Biochemist: A lone tyrosine sits among the aliphatic and polar side chains of this site on an XRE family transcriptional regulator.

The target sequence is: MISNLIKNDIERNPRMKRTYQDQDEALEFAMAVVKLRDELGWSQRKLADALGKPQSTIARIENGDSKPNLDTMEAIARVTNKQLKIAYI

The starting minibinder, 90 residues long, is: SRKALERLARVKAKKLRKAMKKIRGQPKIVARLEGIIERTLKNPSFPLIFALFVLTRQINEGPSPEELEEIVSEAEELVEEEEAIAAANQ

Predicted complex (target, then binder):
């Protein structure tokens, strides 16, 4: 449900719709990655090392500051022995 | 997960507090924003975490006092709604 806070800002600034969609997606990915690490008992550093990426890359994803690209999402699935499931809804 | 929500709430609250430095001259509004932050940290939810992000952006855009009052009032309404949902799920 869209709150008046978000609805009213989009009405004043229609360009913000994409920004809010991007943030919504980044938060969803952040929650998914944190949940996955917690289930495995992995640290951010252990996940980053497995991916060959800096720890800061994982931290930005988990903070909702950076949306991972598809290659990164696929790599996370591979190193954690999971399947990435994608759908348009 | 609760752990993920708590992490995200802390990250977004920190960013909002940084933006609030720009409106230090409006102490009543700052106090209301601090209240929003504390209530979000107590019972984080996806909508409230998103609202902290939106507030941060709106404050950084330099709103008029009237716009700021409206923005903060809308966020307070959302906090009330989310607290009611949390209470109903007890």
């Amino acid at each position: 449900m869209i709150s008046n806070l978000i609805k009213n800002d989009i009405e004043r600034n229609p360009r913000m719709k994409r920004t809010y969609q991007d943030q919504d997606e980044a938060l969803e990915f952040a929650m998914a990655v944190v949940k996955l690490r917690d289930e495995l008992g992995w640290s951010q550093r252990k996940l980053a090392d497995a991916l060959g990426k800096p720890q800061s890359t994982i931290a930005r994803i988990e903070n909702g500051d950076s949306k991972p690209n598809l290659d990164t999402m696929e790599a996370i699935a591979r190193v954690t022995n999971k399947q990435l499931k994608i759908a348009y809804i | 997960s609760r752990k993920a929500l708590e992490r995200l709430a802390r990250v977004k609250a920190k960013k909002l507090r940084k933006a609030m430095k720009k409106i230090r001259g409006q102490p009543k509004i700052v106090a209301r924003l601090e209240g929003i932050i504390e209530r979000t940290l107590k019972n984080p939810s996806f909508p409230l975490i998103f609202a902290l992000f939106v507030l941060t952006r709106q404050i950084n855009e330099g709103p008029s006092p009237e716009e700021l009052e409206e923005i903060v009032s809308e966020a307070e309404e959302l906090v009330e709604e989310e607290e009611a949902i949390a209470a109903a799920n007890q």

How do they meet?

Structural biologist: That tyrosine, target Y20, lies against binder helix 3. Helix 1 covers target L27, M31 and N63, while helix 4 rests near the target's N-terminus. All the structures and binding effects here are computed, not measured, and may be mistaken.

Biochemist: What does S1W/V11H do to the binder?

Structural biologist: Predicted binding is weaker. W1 reaches target M31 and K35, and H11 keeps valine's contact with target N63 while hydrogen bonding to D65. However, binder K3 loses its salt bridge to target D38, and binder R7 its hydrogen bond to N63, which may outweigh the gains.

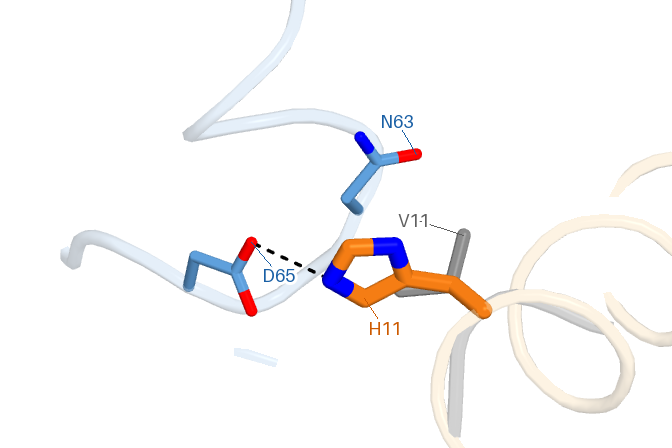
V11H beside target N63 and D65, with the old side chain gray, the new one orange and target residues blue. Here and below, any dashes link polar atoms that lie close in one sampled model; only those that persist from model to model count as bonds in the text.

Biochemist: And E77D, in helix 4?

Structural biologist: It is predicted to be tolerated, with no real change. Glutamate only grazes target N4, so the shorter aspartate has little to lose. The starting design remains the current lead.

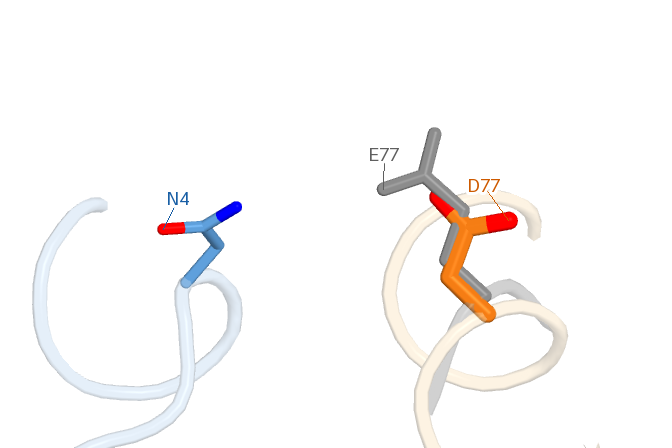
E77D near target N4.

Biochemist: How does the L8H/R57M mutant fare?

Structural biologist: The modelled interaction gets much weaker. H8 keeps leucine's neighbours and hydrogen bonds to the target E62 backbone, but placing a polar ring against target L27 and A30 is probably costly. M57 trades target T19 for Y20, and binder K12 loses its salt bridge to target D65. Either substitution could contribute.

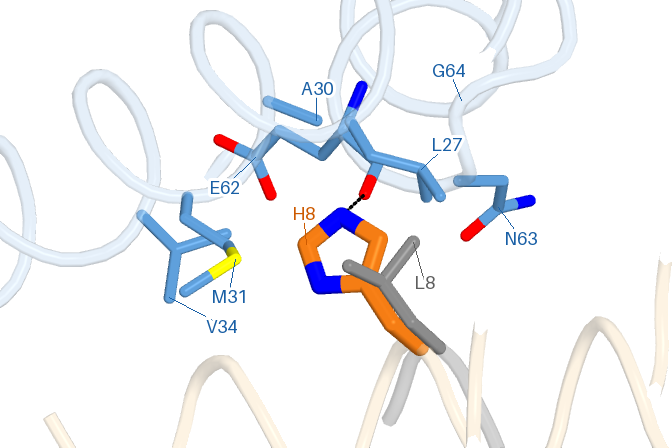
L8H among target L27, A30, M31, E62 and N63.

Biochemist: What about A4K/F46Y?

Structural biologist: That pair is predicted to be damaging. In helix 1, K4 gives up alanine's contact with target M31 and meets K35. In helix 3, Y46 gains hydrogen bonding to target D24, but binder L8 loses target A30 and binder I49 loses L27. The larger, more polar residues may unsettle this hydrophobic patch.

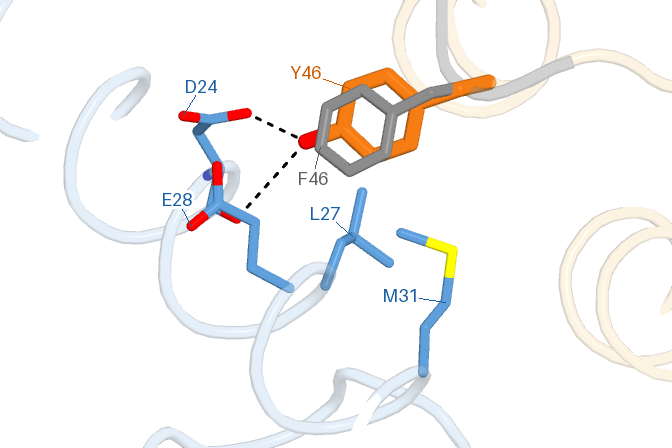
F46Y with target D24, L27, E28 and M31.

Biochemist: And L8Q/E70Q?

Structural biologist: It is less likely to bind, by the model. Q8 hydrogen bonds to the backbone of target E62 and N63 but loses A30, while binder position 70 only brushes target N8 either way. Both polar replacements for L8 appear in poorer mutants, suggesting a preference for a hydrophobic side chain.

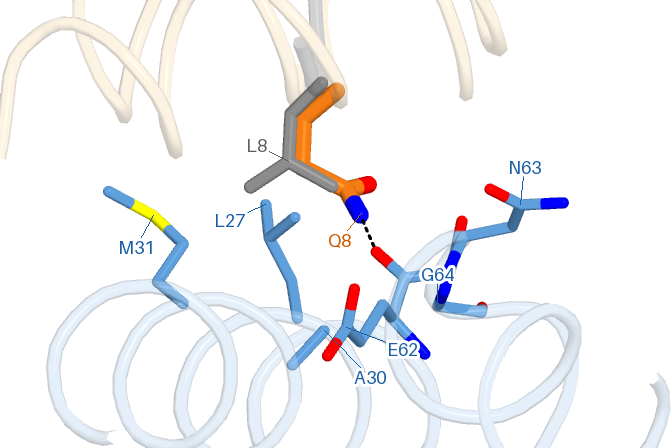
L8Q beside target L27, A30, E62 and N63.

Biochemist: What happens with F50M?

Structural biologist: Predicted binding is much stronger, and this becomes the current lead. From helix 3, methionine retains the ring's contacts with target I6, Y20, Q23 and L27. Binder Q58 gains a hydrogen bond to target Y20, and binder E61 a salt bridge to target R15. A slimmer, flexible side chain may let its neighbours settle better.

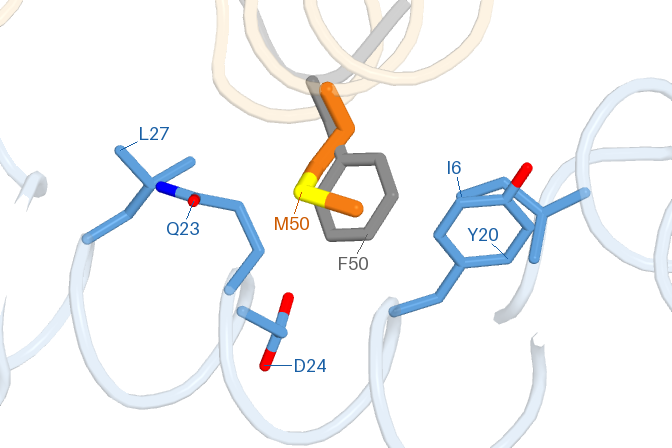
F50M among target I6, Y20, Q23, D24 and L27.

Biochemist: And adding K3I/V54A to that?

Structural biologist: This is predicted to be advantageous, so both carry forward. Binder position 3 only skims target D38 before and after. A54 keeps valine's contacts with target L5 and Y20, while binder L55 now reaches target L5 and binder Q58 hydrogen bonds to its backbone. Less bulk may let helix 3 sit closer, though neither substitution is isolated.

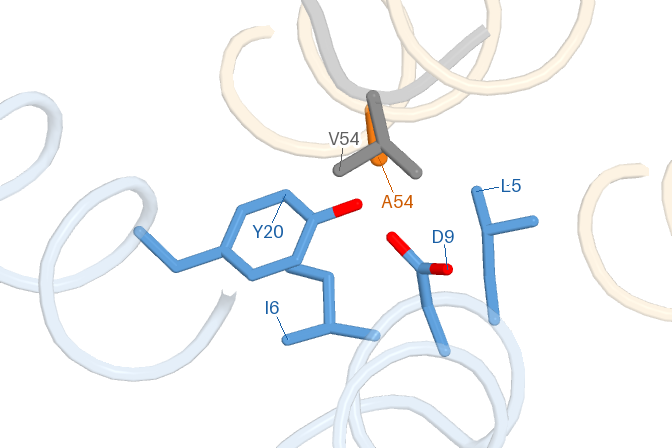
V54A with target L5, I6, D9 and Y20.

Biochemist: What comes of L55Y/E74V?

Structural biologist: The modelled interaction gets weaker. Y55 touches target L5 as leucine does. V74 also keeps that contact, but loses glutamate's contact with target N4 and hydrogen bond to N8. Binder Q58 loses its bonds to target L5 and Y20 too, so the cost may lie in polar contacts.

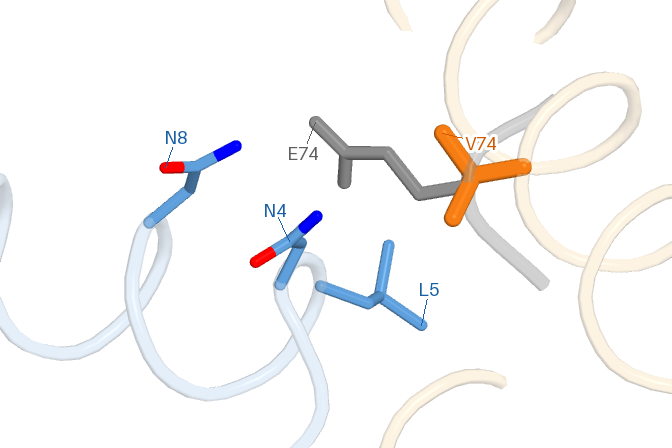
E74V beside target N4, L5 and N8.

Biochemist: How about E61D?

Structural biologist: Predicted binding is about the same. Shortening this helix 3 side chain withdraws a negative charge from near target D9, but that repulsion seems to matter little. The current lead stands.

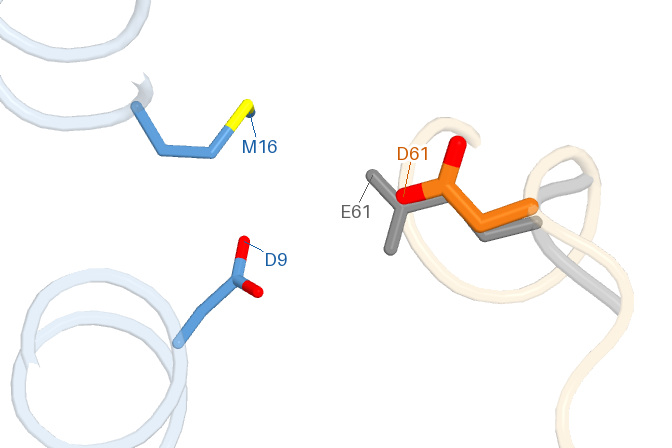
E61D near target D9 and M16.

Biochemist: And F46N/L55Y?

Structural biologist: It is predicted to be severely damaging. F46 lies across target D24, L27, E28 and M31, which the small, polar asparagine scarcely reaches. Uncovering that surface is a plausible cause. Y55 still meets target L5 but may share the blame, since both mutants carrying it lose binder Q58's bonds to target L5 and Y20.

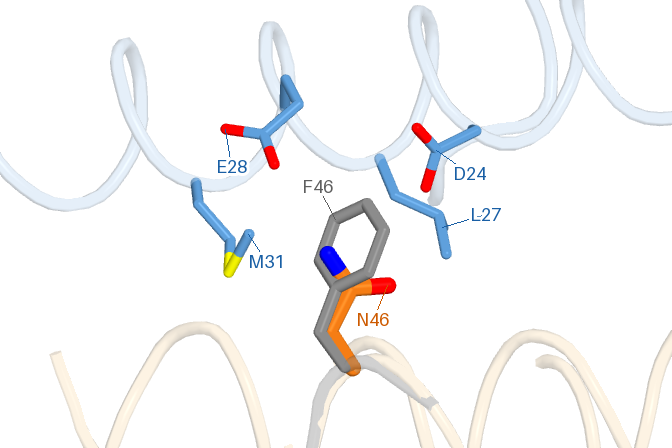
F46N with target D24, L27, E28 and M31.

Biochemist: What does G25D/F53Y do?

Structural biologist: The modelled interaction is essentially unchanged, and neither is kept. Binder position 25 is in a loop with no lasting target contact. Y53 covers target T19, Y20 and Q23 just as phenylalanine does, so either ring appears to serve.

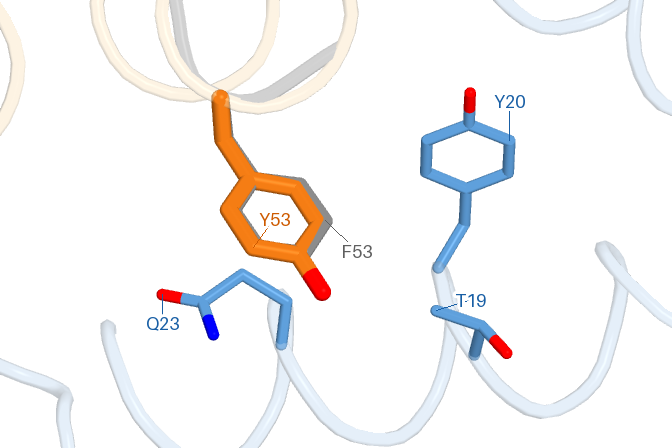
F53Y against target T19, Y20 and Q23.

Biochemist: And R57L/E74F?

Structural biologist: The pair is predicted to be tolerated, without displacing the current lead. L57 rests on target Y20, replacing arginine's faint contacts with M16 and T19. F74 loses the hydrogen bond to target N8 but, unlike valine, still covers N4, L5 and N8, which may compensate.

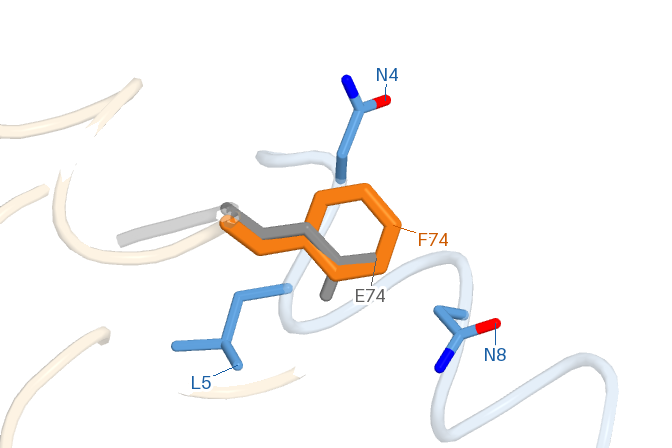
E74F beside target N4, L5 and N8.

Biochemist: How does Q58I/A75I compare?

Structural biologist: Predicted binding is weaker. Q58 hydrogen bonds to target R12, Y20 and the L5 backbone, which isoleucine's side chain cannot do. In helix 4, I75 makes fuller contact with target L5 than alanine does, apparently too little to offset the loss.

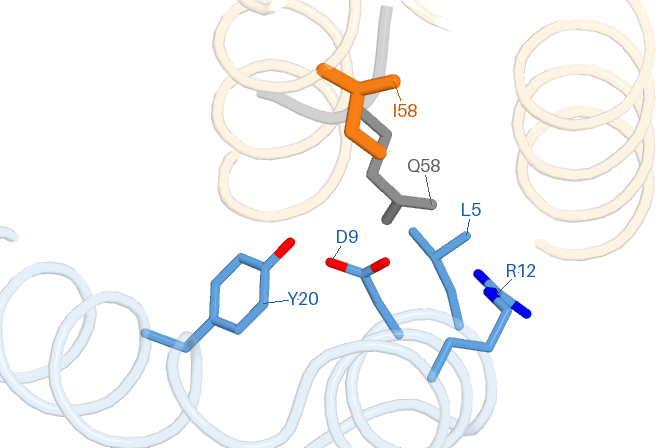
Q58I among target L5, D9, R12 and Y20.

Biochemist: What about R7H/F46L?

Structural biologist: This mutant is more likely to bind, by the model, and becomes the current lead. R7 forms a salt bridge with target E62 but sits near the positive target R37. H7 instead hydrogen bonds to target N63 and the E62 backbone, probably easing that repulsion. L46 keeps the hydrophobic contacts with target L27 and M31 while leaving the acidic D24 and E28. The credit cannot be divided.

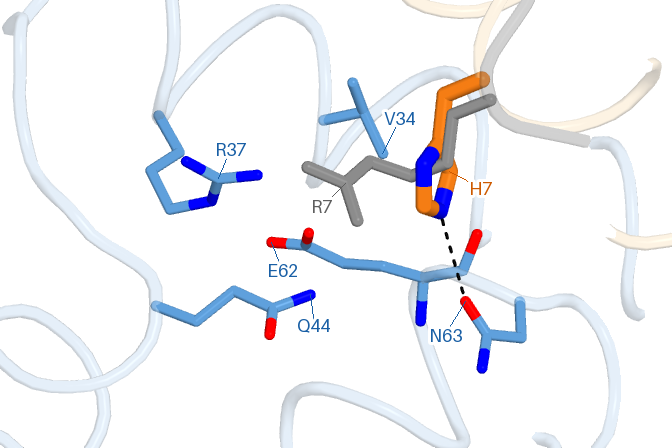
R7H near target R37, E62 and N63.

Biochemist: And H7K/F53Q from there?

Structural biologist: The modelled interaction gets far weaker. K7 restores the salt bridge to target E62, but also the positive charge near R37, and histidine's hydrogen bonds disappear. Q53 bonds to target Q23 but gives up the ring's coverage of T19 and Y20. Both changes plausibly hurt.

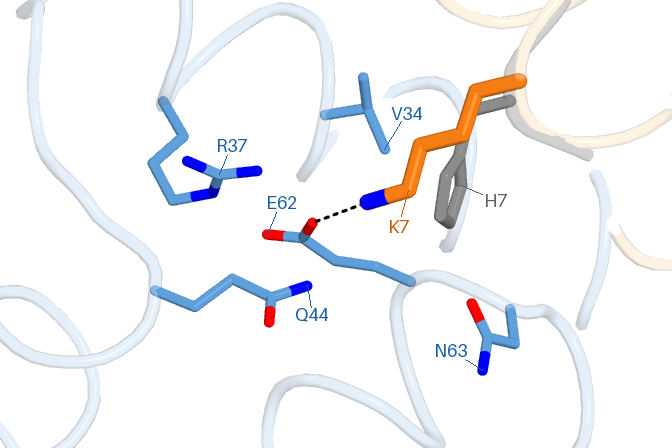
H7K with target V34, R37, E62 and N63.

Biochemist: What does K12L do alone?

Structural biologist: It is predicted to be tolerated, with no gain, and is not kept. Leucine loses lysine's salt bridge to target D65 and hydrogen bond to the N63 backbone. The contacts do not explain why this costs so little.

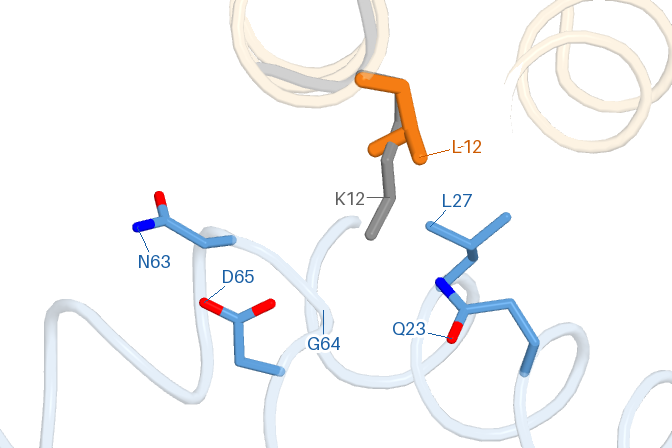
K12L near target N63, G64 and D65.

Biochemist: And V11I/A54G?

Structural biologist: Predicted binding hardly moves, so the current lead stays. I11 meets target N63 as valine does. G54 loses most of alanine's contact, and binder Q58 loses its bonds to target L5 and Y20. Binder R57 gains a salt bridge to target D9, but that also appears in poorer mutants, so the contacts give no clear explanation.

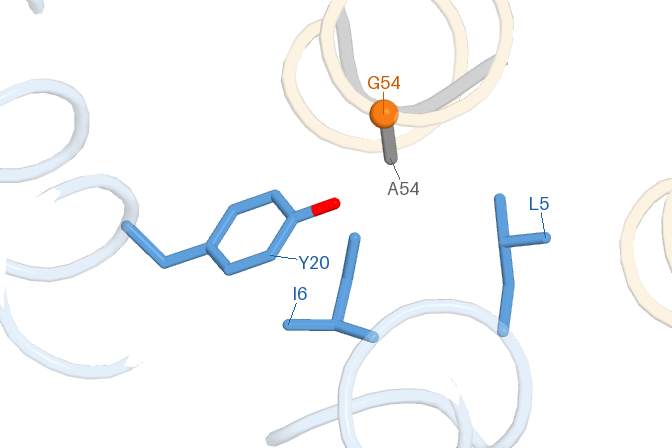
A54G beside target L5, I6 and Y20.

Biochemist: Which design comes out best overall?

Structural biologist: The one carrying K3I/R7H/F46L/F50M/V54A, whose predicted binding is much stronger than the start's, with a confidently modelled interface.

Its sequence is: SRIALEHLARVKAKKLRKAMKKIRGQPKIVARLEGIIERTLKNPSLPLIMALFALTRQINEGPSPEELEEIVSEAEELVEEEEAIAAANQ

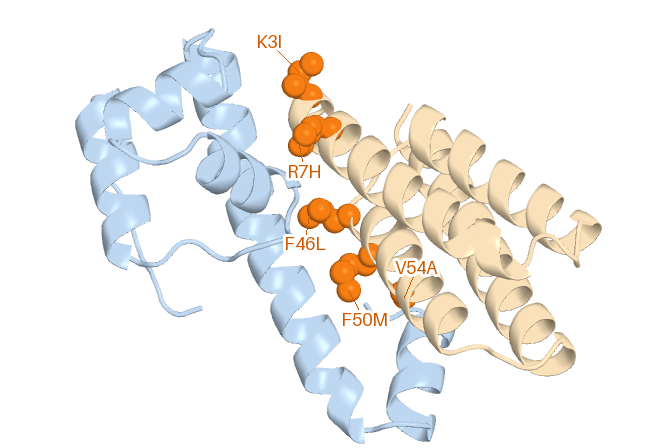
The final complex, with the target pale blue, the binder pale orange and side chains that differ from the start as orange spheres.

Biochemist: So what does this target want from a binder?

Structural biologist: Around target Y20, the predictions favor flexible methionine at binder position 50, the clearest single gain. The other preferences are inferred from paired substitutions: an aromatic ring at 53, a small residue at 54 and a hydrogen-bonding glutamine at 58. Over target L27 and M31, they favor hydrophobic side chains such as leucine at binder positions 8 and 46. Near target R37, E62 and N63, they favor histidine at binder position 7 over arginine or lysine.

Binder positions 12, 61 and 77 look forgiving. The predictions argue against polar replacements at 8 and 46, glutamine at 53, tyrosine at 55 and isoleucine at 58. On this surface, a new hydrogen bond does not appear to repay lost hydrophobic contact.